A protein surface built largely from β-strands poses an awkward chemical problem. Its exposed backbone groups need hydrogen-bond partners, while its side chains mix greasy patches with polar amides and histidines, and a binder has to accommodate them all. The target here is an iron-sulfur cluster assembly accessory protein from Oceanithermus, and the binder is a 66-residue miniprotein. All structures and binding effects described are computational predictions, with no experimental measurement behind them.

Target sequence: METQTAVGLTVTEAAAAKLAEVLQQLEKPRAAVRVYAQGHGHHVQYGMSVDEHALDGDVVLQAGTVTIRVDPVSWTQLEGATIDWTAGEQGEGFVIQPARAHEGCGCGGGCGCGH

Starting binder: SASSETYTLLILREGGAVTIDIWVQEGRSPRRRYRRRGTEEEVERFLRSPFPREVAERLLALLRRQ

The two are predicted to dock like this:
């Protein structure tokens, strides 16, 4: 690839606001958030931490006032994903949806794979 | 499917203490949350307790990259 074009990691307004709140509570409003992925396929787990140092090859994104950094290895699992902050049964939380959130034909007998 | 759970770990280090938040999601819904604060050893011990072994190993790998 001769030209580097970032295909987005989507960070919703709610998630960006929550990350900004986290940074303010730490009194590090200018620090970046580093997002990590560990695993392969649909067996991937995600991590986030406060990061004050850029590394070579990081993908860098802006989400509101928050700088997001992703290492190149983790980017393979995070490209095209969405980070959201949303409500669930036990309160609010971060949700990360990979670009391939639904793999295969797993919807039971109602989809085109079923008869 | 029960096997489609995804875990997101937030790691905060404050001096000698580590605070983790973990959100467990199924699909687009957060289902459970765990929060722990302690030494690195205490947090690592927690991660080995409530999660399947493969998940625990991935979460420990994320923690140790910090």
């Amino acid at each position: 690839m001769e030209t580097q074009t970032a295909v987005g990691l989507t960070v919703t307004e709610a998630a960006a606001a929550k990350l900004a709140e986290v940074l303010q509570q730490l009194e590090k409003p200018r620090a970046a958030v580093r997002v990590y992925a560990q695993g392969h396929g649909h067996h991937v787990q995600y991590g986030m931490s406060v990061d004050e140092h850029a590394l070579d090859g990081d993908v860098v994104l802006q989400a509101g006032t928050v700088t997001i950094r992703v290492d190149p290895v983790s980017w393979t699992q995070l490209e095209g994903a969405t980070i959201d902050w949303t409500a669930g049964e036990q309160g609010e939380g971060f949700v990360i949806q990979p670009a391939r959130a639904h793999e295969g034909c797993g919807c039971g007998g109602g989809c085109g794979c079923g008869h | 499917s029960a096997s489609s759970e995804t875990y997101t770990l937030l790691i905060l280090r404050e001096g000698g203490a580590v605070t983790i938040d973990i959100w467990v999601q199924e699909g687009r819904s957060p289902r459970r949350r765990y929060r722990r604060r302690g030494t690195e050893e205490e947090v690592e011990r927690f991660l080995r307790s409530p999660f399947p072994r493969e998940v625990a190993e991935r979460l420990l790998a994320l923690l140790r990259r910090q």

In the starting model, the binder's first strand pairs with the target's backbone at Tyr46 and Met48. Its second strand meets the target around Phe94 and Val95, and its second helix lies across target Tyr36, Gln38 and Gln45. Each trial changes the binder and is compared with the baseline, the best design up to that point.

What happens on changing glutamate 14 to isoleucine and leucine 62 to methionine?

Prediction: The modelled interface deteriorates sharply. In the baseline, Glu14 on the first strand only grazes target Leu26, while Leu62 on the second helix nestles among target Tyr36, Ala37, Gln38, Gln45, Tyr46 and Gly47. The variant has no reliable docked position. Flexible methionine may fit that hollow less well, but either change could be responsible.

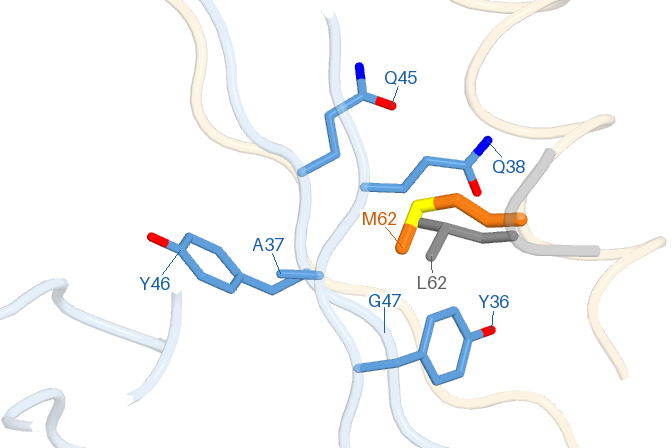
Leucine 62 to methionine near target Tyr36, Gln38 and Tyr46, with the old side chain gray, the new one orange and target residues blue. Throughout, dashed lines are the polar contacts of just the one model drawn; the text goes by what most predictions agree on, which may be fewer bonds.

How does the binder fare with arginine 28 to leucine and arginine 31 to isoleucine?

Prediction: The effect is strongly negative. Arg28, in a loop, rests against target Gln97, and Arg31 on the third strand brushes target Gln90. With both replaced, the binding arrangement becomes uncertain. Hydrocarbon side chains may be poor company for these polar amides.

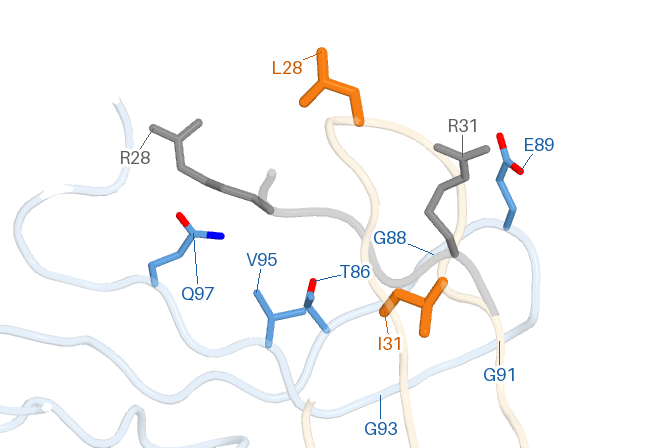
Arginine 28 to leucine and arginine 31 to isoleucine, overlaid on the earlier pose near target Thr86, Val95 and Gln97.

What follows from leucine 10 to valine with glutamine 25 to isoleucine?

Prediction: The pair is expected to reduce affinity greatly. Leu10 on the first strand leans on target Met48. Gln25 on the second lies against target Val95 and hydrogen-bonds to the backbone of Ile96. Valine has less reach and isoleucine's side chain cannot form that bond, which may be why no dependable complex emerges.

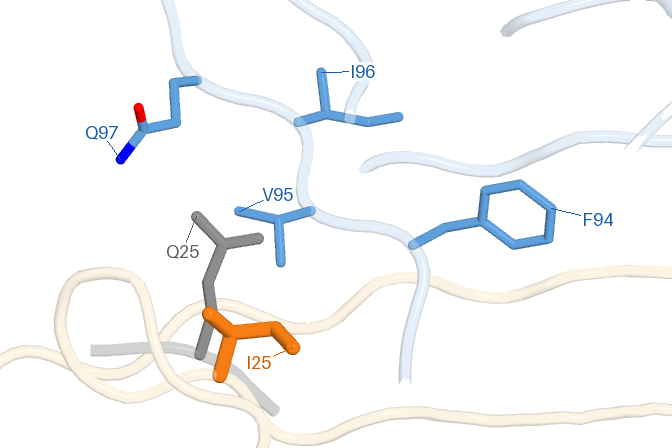
Glutamine 25 to isoleucine beside target Phe94, Val95, Ile96 and Gln97.

What does arginine 58 to glutamate do in the second helix?

Prediction: The modelled interface improves. Arg58 lies against target Gln38, His43 and Gln45 and hydrogen-bonds to the His43 backbone. Glu58 stays against both glutamines and hydrogen-bonds to Gln45 instead. A shorter side chain that accepts hydrogen bonds seems to suit this amide-rich patch. Glu58 enters the baseline.

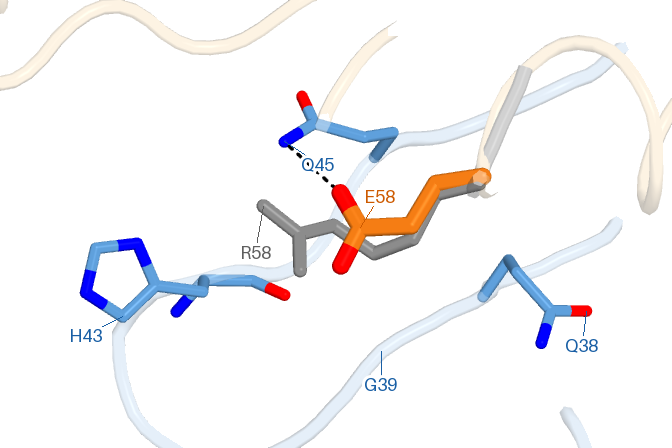
Arginine 58 to glutamate among target Gln38, Gly39, His43 and Gln45.

On the first strand, what comes of threonine 8 to lysine and leucine 10 to alanine?

Prediction: The effect is heavily negative, and the binder cannot be placed with confidence. Thr8 sits at the fringe of target Tyr46, Met48, Phe94 and Ile96, and Leu10 covers Met48. Bringing a charge near this greasy patch could be costly, as could removing most of the leucine.

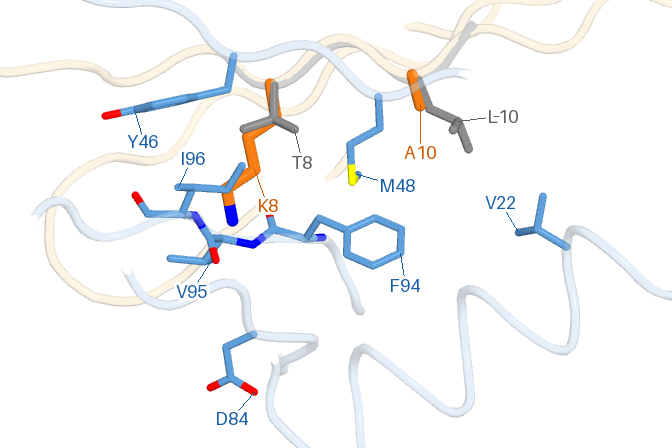
Threonine 8 to lysine and leucine 10 to alanine, overlaid on the earlier pose near target Tyr46, Met48, Phe94 and Ile96.

What about arginine 28 to lysine together with glutamate 54 to tyrosine?

Prediction: The modelled interface deteriorates badly. Tyr54, on the second helix, reaches target His43, where the glutamate has no lasting contact. Lys28, however, lets go of target Gln97, and the neighboring binder Gly27 loses its backbone hydrogen bond to that residue. Positive charge alone may not be enough to hold this loop.

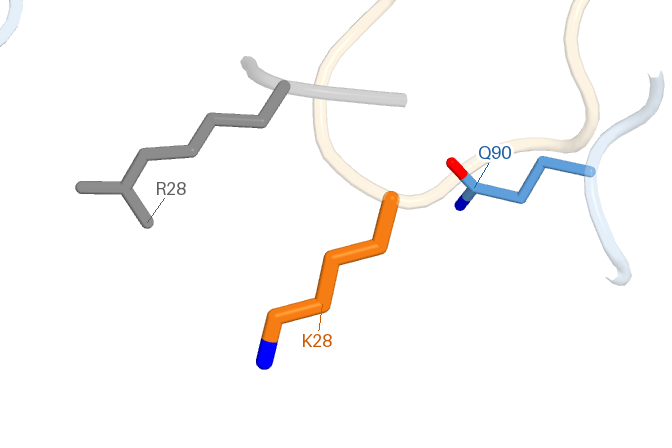
Arginine 28 to lysine near target Gln90, with the old binder overlaid on the new pose.

How do leucine 10 to tryptophan and arginine 28 to threonine affect the complex?

Prediction: They are expected to reduce affinity. Trp10 keeps target Met48 and extends to Leu19, Val22 and Val33, and Thr28 still touches target Gln97. Yet binder Leu12 and Glu14 come away from target Val22 and Leu26, and Gly27 loses its bond to Gln97. The large ring may displace its neighbors, though the loop change could also contribute.

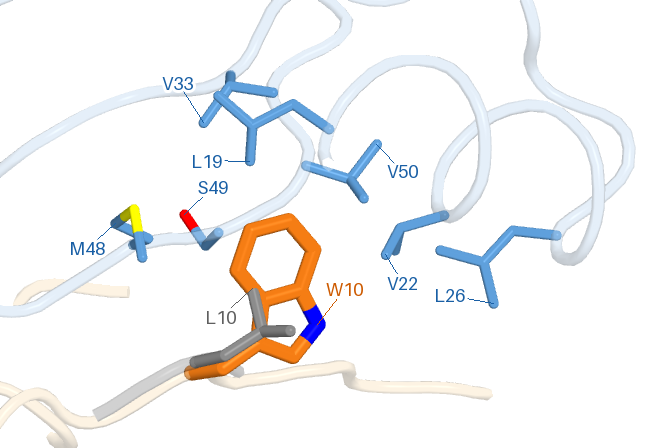
Leucine 10 to tryptophan among target Leu19, Val22, Val33 and Met48.

What is the result of leucine 9 to methionine with leucine 12 to isoleucine?

Prediction: The effect is positive, and both changes join the baseline. Met9 preserves the backbone pairing with target Tyr46 and Met48, while Ile12 keeps target Leu26 but leaves Val22. Binder Thr8 settles against target Tyr46 and Pro30 against target Glu92, as Glu14 leaves Leu26. The first strand may sit better, but the contacts do not reveal which change helps.

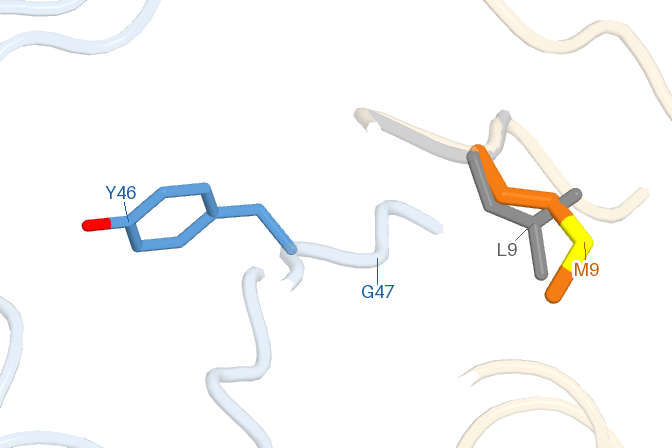
Leucine 9 to methionine beside target Tyr46 and Gly47.

What does arginine 28 to glutamate do by itself?

Prediction: A large drop in affinity is expected. Glu28 abandons target Gln97, and binder Gln25 loses both its contact with target Val95 and its hydrogen bond to the Ile96 backbone. Binder Arg31 gains a bond to target Thr86, evidently too little to compensate. Since the lysine variant also fares poorly, arginine's reach and flat guanidinium group may matter beyond its charge.

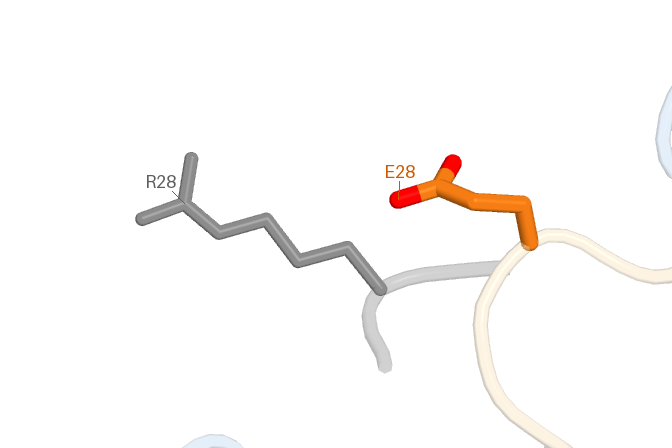
Arginine 28 to glutamate, with the old binder overlaid on the new pose and no target residue near enough to draw.

Where do isoleucine 11 to serine and arginine 28 to threonine lead?

Prediction: The modelled interface deteriorates markedly. Ser11 retains the backbone pairing with target Met48, but Thr28 trades target Gln97 for a glancing contact with Gln90. Along the first strand, binder Thr6 and Thr8 leave target Tyr46, and Tyr7 loses its hydrogen bond to target Gln45. Serine's weaker preference for strands could add to the cost of losing the arginine.

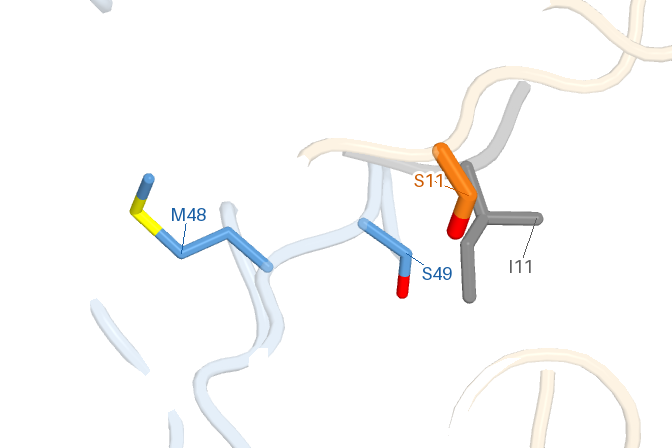
Isoleucine 11 to serine beside target Met48 and Ser49.

How does the design respond to methionine 9 to isoleucine and glutamate 58 to leucine?

Prediction: The effect is strongly negative. Ile9 keeps the strand pairing and adds contact with target Gly47. Leu58 touches target Gln45 and bonds to Gln38 through its backbone, but lacks the hydrogen bonds that Glu58 makes to His43 and Gln45 in this baseline. Binder Tyr7 also loses its bond to Gln45. Leaving these polar groups without partners is a plausible cause, though Ile9 may share the blame.

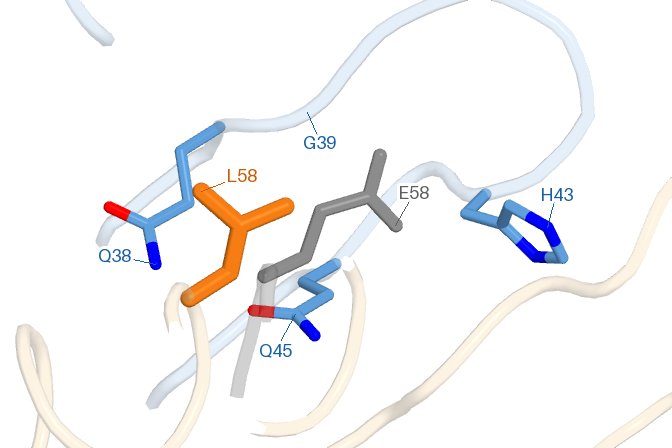
Glutamate 58 to leucine among target Gln38, Gly39, His43 and Gln45.

What happens with proline 30 to valine and leucine 62 to isoleucine?

Prediction: Together they are expected to enhance affinity, and both pass into the baseline. On the third strand, Pro30 touches target Thr86, Glu92 and Val95, whereas Val30 rests on Gly93. Ile62 keeps the leucine's partners, target Tyr36, Gln38, Gln45, Tyr46 and Gly47, and binder Val55 now meets Gln45. Valine generally suits a strand better than proline, but the credit cannot be divided.

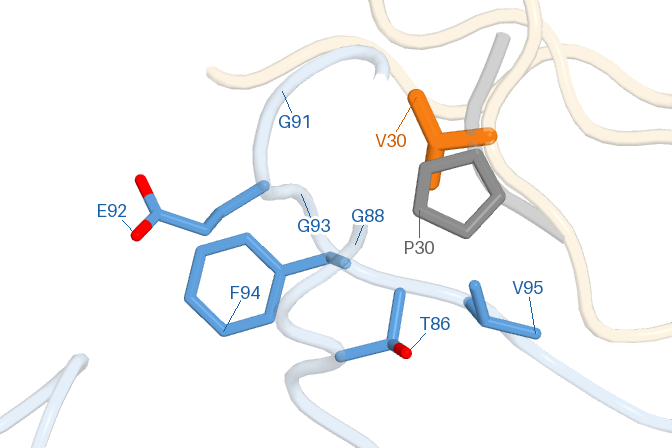
Proline 30 to valine near target Thr86, Glu92, Gly93 and Val95.

What is the effect of serine 1 to threonine plus alanine 61 to aspartate?

Prediction: It is negative. The binder's first residue loses a faint contact with target His42, while Asp61 touches target Gln38 just as the alanine does. These contacts explain little, although aspartate is generally less comfortable than alanine in a helix.

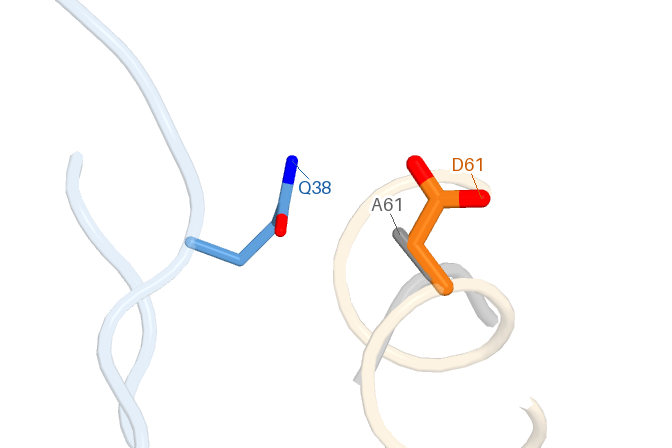
Alanine 61 to aspartate beside target Gln38.

What do threonine 8 to valine and glutamate 54 to tyrosine bring?

Prediction: The modelled interface is about as good as before, so the baseline stands. Val8 keeps target Tyr46 and adds Ile96, as suits a small nonpolar side chain. Tyr54 lies against target His43, which Glu54 also touches in this baseline.

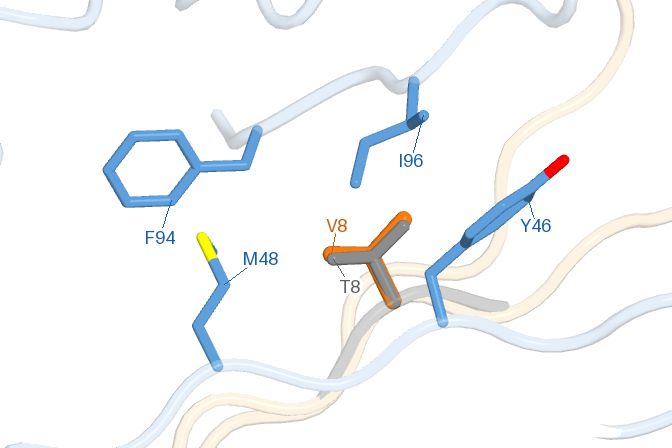
Threonine 8 to valine among target Tyr46, Met48, Phe94 and Ile96.

How does serine 4 to histidine play out?

Prediction: The effect is neutral. Ser4, in the binder's N-terminal loop, has no persistent partner, and His4 merely skims target His42. The position is probably too peripheral to matter much.

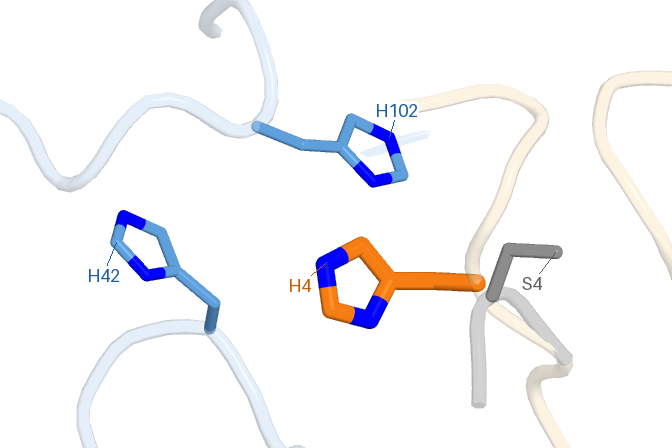
Serine 4 to histidine near target His42 and His102.

What does glutamate 54 to tyrosine do alone?

Prediction: Affinity is expected to stay much the same. Both side chains lie against target His43, and binder Ser29 picks up a contact with target Gln90. This tolerance suggests that Lys28 drives the loss in the earlier pairing with Tyr54, although the baselines differ.

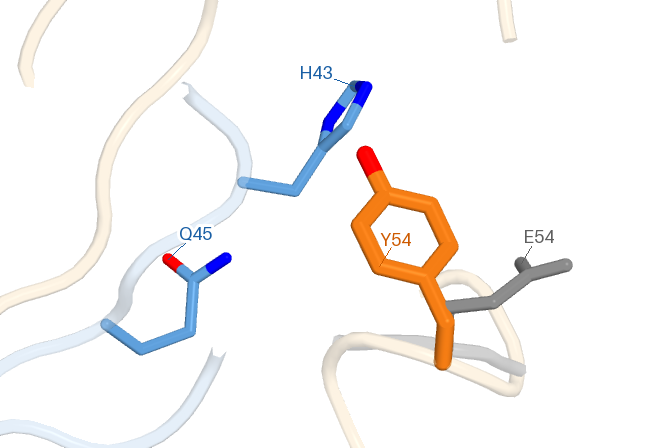
Glutamate 54 to tyrosine beside target His43 and Gln45.

And if serine 4 to histidine is combined with glutamate 54 to tyrosine?

Prediction: The effect is again negligible. His4 now grazes target His43, against which Tyr54 also rests in place of the glutamate. Gathering rings around this histidine offers no evident advantage.

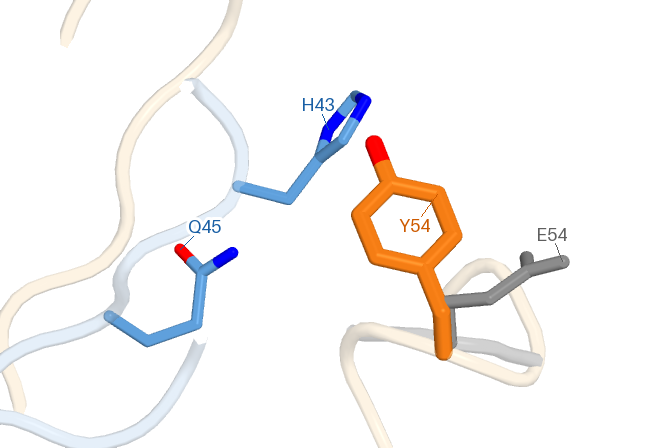
Glutamate 54 to tyrosine, in the paired variant, near target His43 and Gln45.

What comes of arginine 31 to valine with alanine 61 to arginine?

Prediction: The modelled interface holds level. Neither residue at position 31 keeps hold of the target, and Arg61 touches target Gln38 as the alanine does. Position 61 apparently has room for a long side chain.

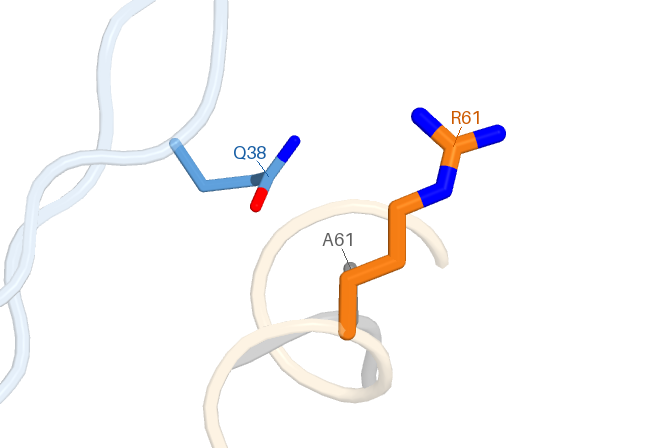
Alanine 61 to arginine beside target Gln38.

How does arginine 13 to tyrosine fare on the first strand?

Prediction: No appreciable shift in affinity is expected, and the baseline stays. Arg13 only brushes target Lys28, and Tyr13 finds no regular partner. Binder Glu14 regains target Leu26 while Ile62 slips from target Gln45, with little net consequence.

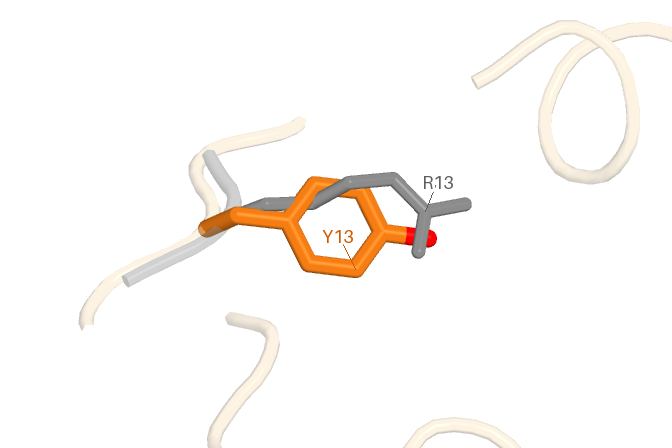
Arginine 13 to tyrosine, with no target residue near enough to draw.

The best design overall carries leucine 9 to methionine, leucine 12 to isoleucine, proline 30 to valine, arginine 58 to glutamate and leucine 62 to isoleucine. Its interface is modelled with confidence and is predicted to be far better than the starting one.

Final binder: SASSETYTMLIIREGGAVTIDIWVQEGRSVRRRYRRRGTEEEVERFLRSPFPREVAEELLAILRRQ

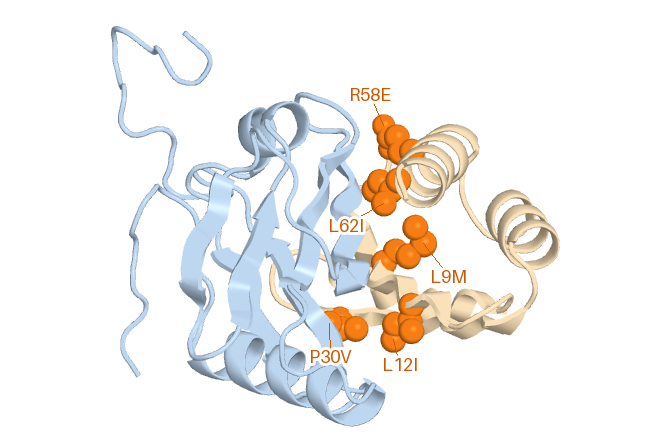
The whole final complex, with the target pale blue, the binder pale orange and side chains that differ from the start as orange spheres.

So what does this target want from a binder?

The predictions favor a first strand whose residues 7, 9 and 11 pair with the backbone of target Tyr46 and Met48. Medium-sized hydrophobic side chains accompany it, with Leu10 against target Val22 and Met48, and Ile12 against Leu26. Position 8 accepts threonine or valine.

On the second helix, they favor a hydrogen-bond acceptor, Glu58, facing target His43 and Gln45, and a branched hydrophobic residue at 62 beside target Tyr36 and Tyr46. Binder Arg65 forms a salt bridge with target Asp71, and binder Trp23 covers target Trp85 and Phe94, though neither is tested by a change.

Across the site, they favor Gln25 bonding to the backbone of target Ile96, Arg28 against target Gln97, and Val30, introduced alongside Ile62, over target Gly93. Positions 4, 13, 31 and 54 look tolerant of the changes tried.

Above all, the predictions argue against replacing Arg28. With less certainty, because these changes come in pairs, they also discourage shrinking or greatly enlarging Leu10, putting lysine at 8, serine at 11 or aspartate at 61, and making Gln25 or Glu58 nonpolar.